User: The target is a group-specific protein from Bacillus.

Target sequence: MRKGYWNKSTALQVLHILLKEKYKMAEEDVLQTCDTKWVVANDLSTPLHNFWKNNPFRMLHDYNPEVYTIEKWEVIKRMRRKKRVGNKNTPIA

Starting nanobody: QVQLVESGGGLVQAGGSLRLSCAASGRLFQKFALAWFRRAPGKEREFVAAIVPPPGIAYYTDSVKGRFTISRDHAKNTVSLQMNSLRPEDTAVYYCAAFDLLGTPDFFYYSWGQGTRVTVSA

Modelled complex:
Amino acid sequence: MRKGYWNKSTALQVLHILLKEKYKMAEEDVLQTCDTKWVVANDLSTPLHNFWKNNPFRMLHDYNPEVYTIEKWEVIKRMRRKKRVGNKNTPIA
Amino acid sequence: QVQLVESGGGLVQAGGSLRLSCAASGRLFQKFALAWFRRAPGKEREFVAAIVPPPGIAYYTDSVKGRFTISRDHAKNTVSLQMNSLRPEDTAVYYCAAFDLLGTPDFFYYSWGQGTRVTVSA
């Protein structure tokens, strides 16, 4: 019996089911689509908080570091900065 | 290492109900996410529902949400799919599956049952 019944393995099993079986999400779409709102809508907010500091990229990188790389994430962040022209806030991640 | 046996399929009229059952063997039942998939004639296998290890959060494909309920019975080592308000498009062979993450996603292990046929007549 476990009070905090989430662990990393269970959370990554759920993530796999969501990405590959439920949504069948193309890998190139994952980093853009799977933001905090998506994670909350799919009942993963508790493990995201507990294991990944509420950072969806950290979770995706743990799930598949060869596909969801830091380099790809930096591209996403740069695109989001361009959309906010003149905004000097820290990029999401 | 886990063996899965489905039962409960049959012929039912639209609007009716069926309850599928999947008996799992092996002591790893508690560790695996358990799921139902289906394959309609001429189509690829599609995800229907999954239930994660305890506490048992369930996930559904959109077309069955609100009509189907997946559940576990730990005492009997079974997973069930209660199917209500059945439609002809639910006609398929239904498969029980177990899967586990062993490291990266490239090492996911899937164990499949043999399937149980559900036919929903108009």

All structures and outcomes here are predicted rather than measured, so real binding may differ.

The first trial is A33T+P55T+P105T+F108V. On the target, the old residues contact Q13, Y5, Y63/N64 and H16/Y63, respectively. Does the binder stick better?

Expert: No, predicted binding stays roughly where it was. The pose shifts, and both edited CDR3 positions leave target Y63. A new salt bridge from binder R45 to target E21 may offset the loss.

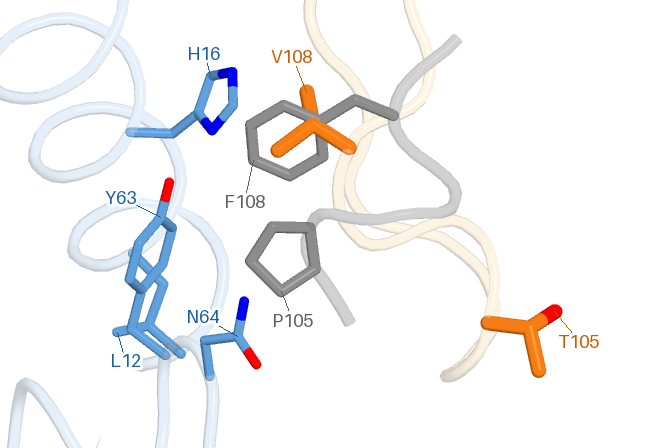
F108V and P105T near target H16, Y63 and N64, with old side chains gray, new ones orange and target residues blue. Dashes in these pictures mark polar contacts in a single prediction; some don't hold up in repeat predictions, and the text doesn't count them.

User: What is your verdict on F108L alone? This phenylalanine rests against target H16 and Y63.

Expert: Neutral; predicted binding is flat. Leucine keeps only the H16 contact, and the same salt bridge appears, suggesting the ring is dispensable.

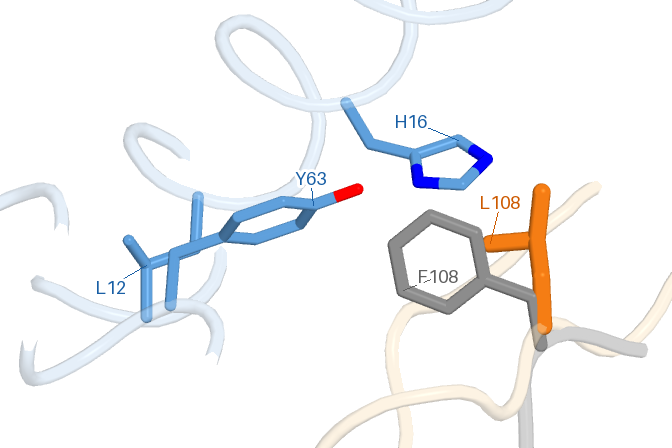
F108L beside target L12, H16 and Y63.

User: P55V+F99W+P105S+Y110R replaces residues touching target Y5, I17, Y63/N64 and H16/E21, respectively. Does it outperform the starting design?

Expert: No, it is predicted to underperform, and no reliable binding arrangement emerges. Losing the tyrosine's hydrogen bonds may contribute, but the edits cannot be separated.

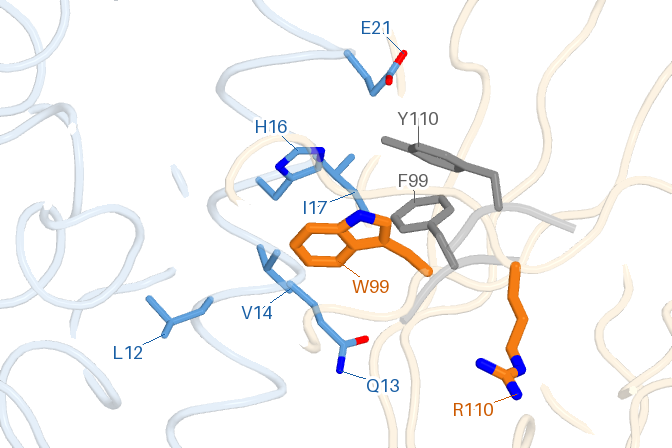
F99W and Y110R near target H16, I17 and E21.

User: Judge P54D+I57E+F99Y+Y110W. The proline grazes target Y5, while the others contact target W6, I17 and H16/E21. Does binding drop?

Expert: Yes, predicted binding drops, and the binder's placement is uncertain. Two new carboxylates in CDR2 may suit the target's aromatic patch poorly.

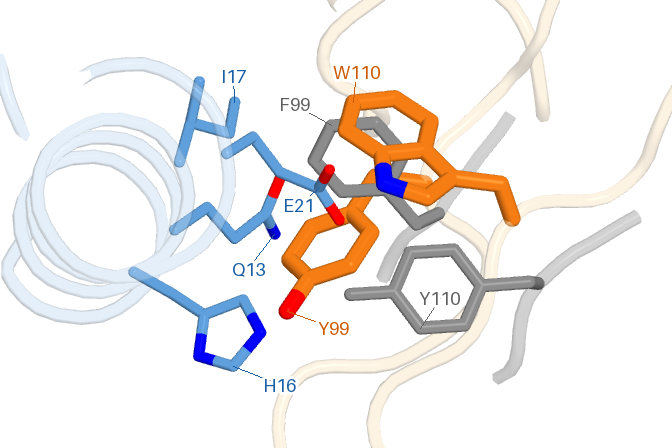
F99Y and Y110W near target H16, I17 and E21.

User: Binder P55 lies against target Y5, and binder F108 against target H16 and Y63. Briefly, how does P55G+F108V change binding?

Expert: It boosts predicted binding, making this the best design so far. Valine still meets target H16. Glycine only brushes target Y5, but binder I57 gains a backbone hydrogen bond there. A more flexible CDR2 may settle better, though neither edit is tested alone.

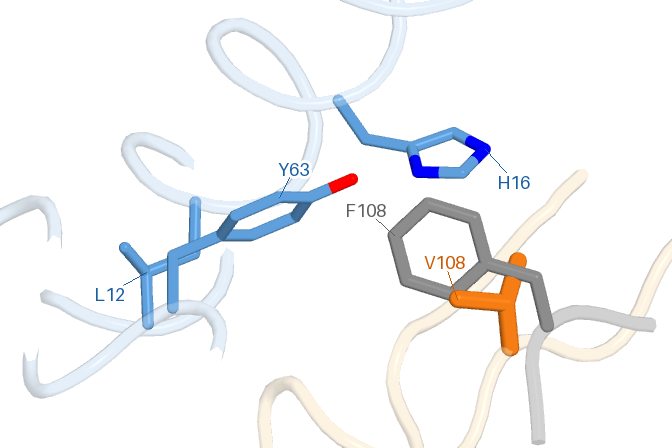
F108V beside target L12, H16 and Y63.

User: In that design, P105 contacts target Y63 and V108 contacts target H16. Good or bad for binding: P105N+V108T?

Expert: Bad, by prediction. Asparagine hydrogen-bonds to target E66, but threonine finds no lasting partner, and binder Y110 loses both hydrogen bonds. Nonpolar packing on target H16 may help position that tyrosine.

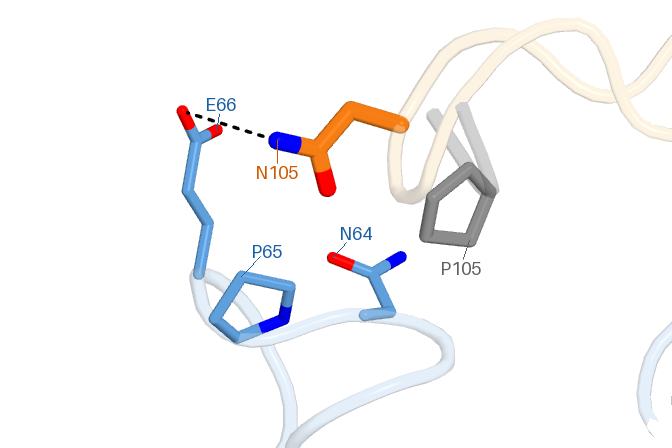
P105N near target N64, P65 and E66, with the old binder overlaid on the new pose.

User: Binder I57 sits against target Y5 and W6, while binder Y110 hydrogen-bonds to target H16 and E21. Does I57T+Y110F improve binding?

Expert: No, it makes predicted binding far worse. Both new residues make only faint contact, and binder Y59 and Y60 lose hydrogen bonds too. Threonine offers less nonpolar surface and phenylalanine lacks the bonding hydroxyl, so two parts of the interface probably weaken together.

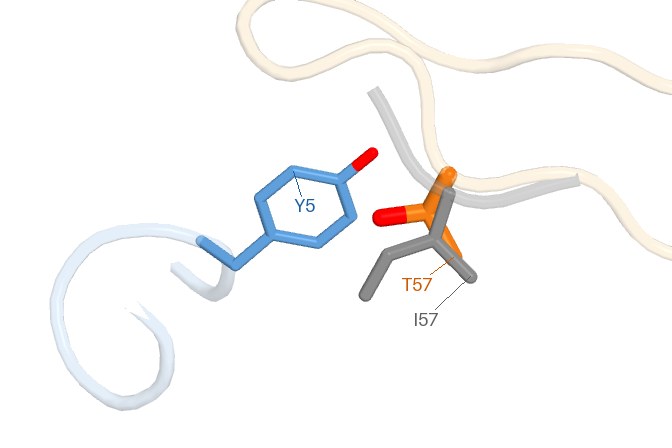
I57T beside target Y5, with the old binder overlaid on the new pose.

User: What verdict would you give V52Y? This CDR2 valine nestles among target W6, T10 and V14.

Expert: Unfavourable; predicted binding goes down. Tyrosine hydrogen-bonds to the backbone of target Q13 and V14, but binder A33 loses its packing on target Q13, and binder Y110 its bond to target H16. The larger ring may disturb the surrounding fit.

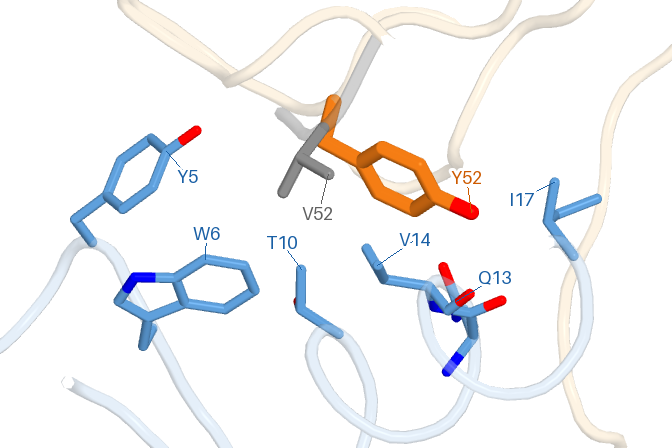
V52Y among target W6, T10, Q13 and V14.

User: Binder A50, in CDR2, just brushes target I17. Does A50K outperform the best design so far?

Expert: No, it is expected to underperform by a wide margin, with no dependable pose. A long, charged side chain probably fits badly against this nonpolar part of the helix.

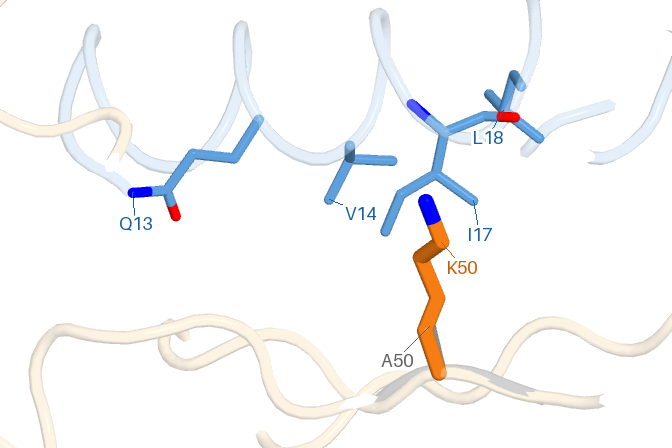
A50K near target V14, I17 and L18, overlaid on the earlier design's pose.

User: Judge I57V, where isoleucine contacts target Y5 and W6. Does binding drop?

Expert: No, predicted binding holds steady, and isoleucine stays. Valine only skims target W6 and D43, so the contacts do not explain this tolerance.

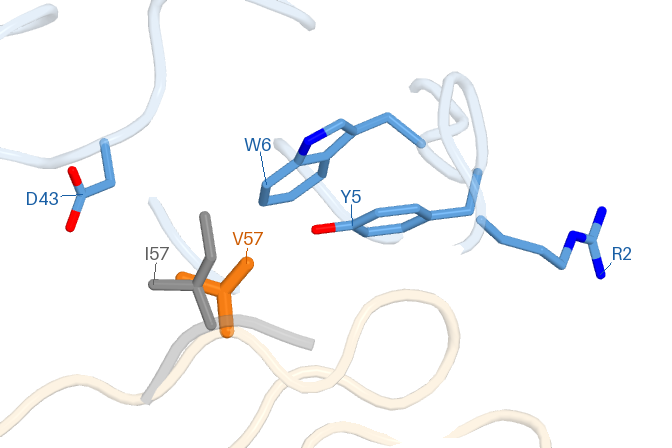
I57V near target Y5, W6 and D43.

User: Binder F99, in CDR3, covers target Q13, H16 and I17. How does F99R change binding?

Expert: It sharply erodes predicted binding, leaving no trustworthy placement. Burying a charge against target I17 is a likely cost.

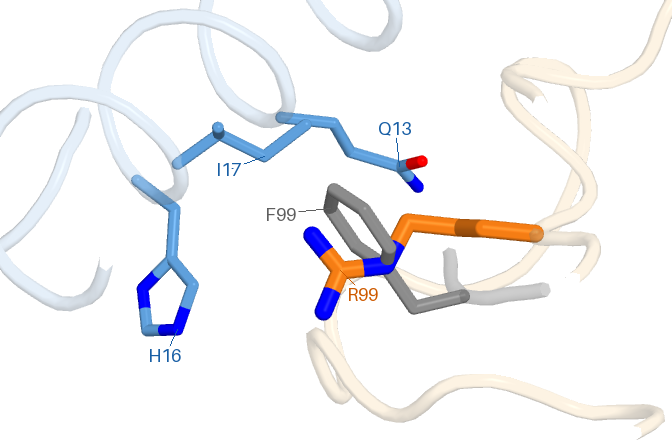
F99R beside target Q13, H16 and I17.

User: Good or bad: V52E+I57W+F99Y+D100L? The old CDR2 pair touches target Y5, W6, T10 and V14, and the CDR3 pair target Q13, H16 and I17.

Expert: Very bad in the prediction, which cannot settle on a pose. Charge at binder position 52 or crowding at 57 could be responsible, but neither is isolated.

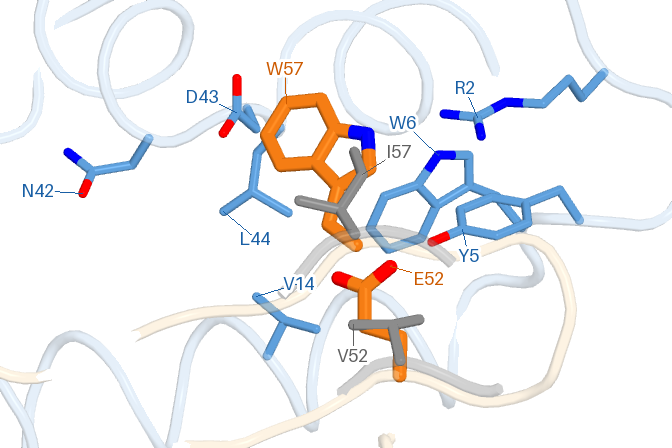
I57W and V52E near target Y5, W6 and V14, overlaid on the earlier design's pose.

User: P54I+I57F+D100N+Y110R changes two residues resting on target Y5 and two that hydrogen-bond to target Q13 and H16/E21. Does the binder stick better?

Expert: No, predicted binding gets worse. Isoleucine keeps target Y5 and phenylalanine meets target W6 and D43, but neither new CDR3 residue holds a contact. Binder L101, P105 and V108 also lose packing, suggesting that the loop disengages.

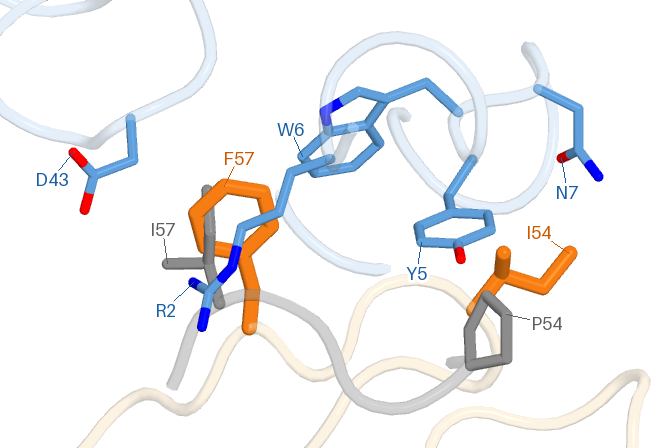
I57F and P54I near target Y5, W6 and D43.

User: Binder A33, in CDR1, touches target Q13. What is the verdict on A33V?

Expert: Favourable; predicted binding goes up, and this becomes the best design so far. Valine contacts target Q13 and I17 and makes a backbone hydrogen bond to the former. Its extra methyl groups probably fill space beside the helix, outweighing some packing lost by binder V52.

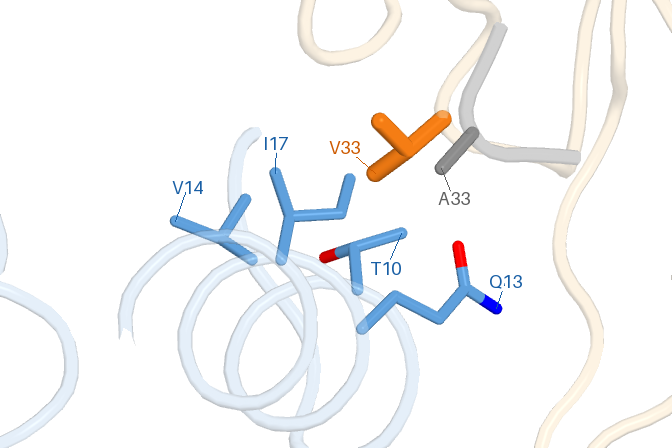
A33V beside target Q13, V14 and I17.

User: Binder K31 now grazes target T10, binder F32 and D100 graze target Q13, and binder F99 lies on target Q13 and I17. Does K31N+F32N+F99L+D100R outperform that design?

Expert: Yes, it is predicted to outperform, and all four edits carry forward. Binder N32 hydrogen-bonds to target Q13, leucine preserves the nonpolar packing, and the other two remain marginal contacts. The new bond may help, but no single edit can take the credit.

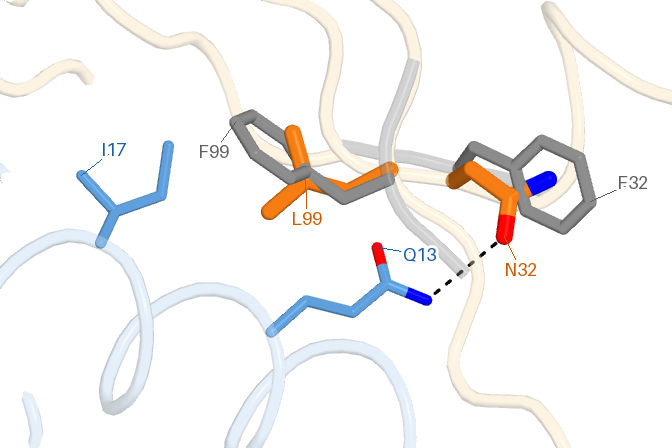
F99L and F32N beside target Q13 and I17.

User: Judge N32T+L101D+D106S+Y110R. On the target, the old residues respectively bond to Q13, lean on S9/L12, brush Y63/N64 and bond to H16/E21. Does binding drop?

Expert: Yes, predicted binding drops. Threonine scarcely reaches target Q13, and the other three make no consistent contact. Lost hydrogen bonds and a charge beside target L12 are plausible causes.

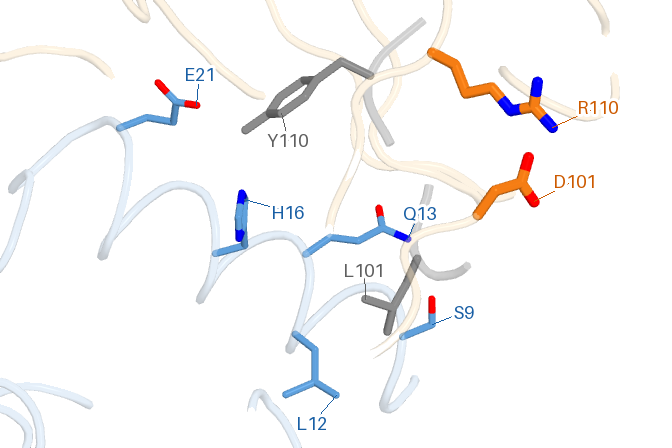
L101D and Y110R near target S9, L12, H16 and E21.

User: Which design is best overall?

Expert: The one carrying K31N+F32N+A33V+P55G+F99L+D100R+F108V. It is predicted to bind far better than the start, with a confidently modelled interface.

Final sequence: QVQLVESGGGLVQAGGSLRLSCAASGRLFQNNVLAWFRRAPGKEREFVAAIVPPGGIAYYTDSVKGRFTISRDHAKNTVSLQMNSLRPEDTAVYYCAALRLLGTPDFVYYSWGQGTRVTVSA

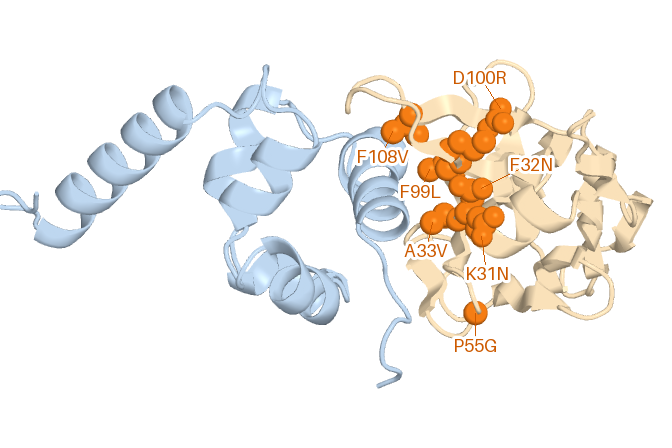
The final complex, with the target pale blue, the binder pale orange and side chains that differ from the start as orange spheres.

User: What does this target want from a binder?

Expert: The predictions favour nonpolar packing along the target helix bearing Q13 and I17, supported by hydrogen bonds. On the binder, that means valine at 33, the only edit to help on its own, leucine or phenylalanine at 99, leucine at 101 and a nonpolar residue at 108, where no ring is needed. Binder N32 bonds to target Q13, and binder Y110 to target H16 and E21. Every variant replacing that tyrosine fares worse, though always alongside other edits.

Around target Y5 and W6, the predictions favour a CDR2 with valine at 52, glycine at 55 and isoleucine or valine at 57. Binder F37, F47, Y59 and Y60 extend the interface but go untested.

They disfavour long, positively charged side chains at binder positions 50 and 99 and a bulky ring at 52. New hydrogen bonds do not appear to pay when they cost existing contacts along the helix.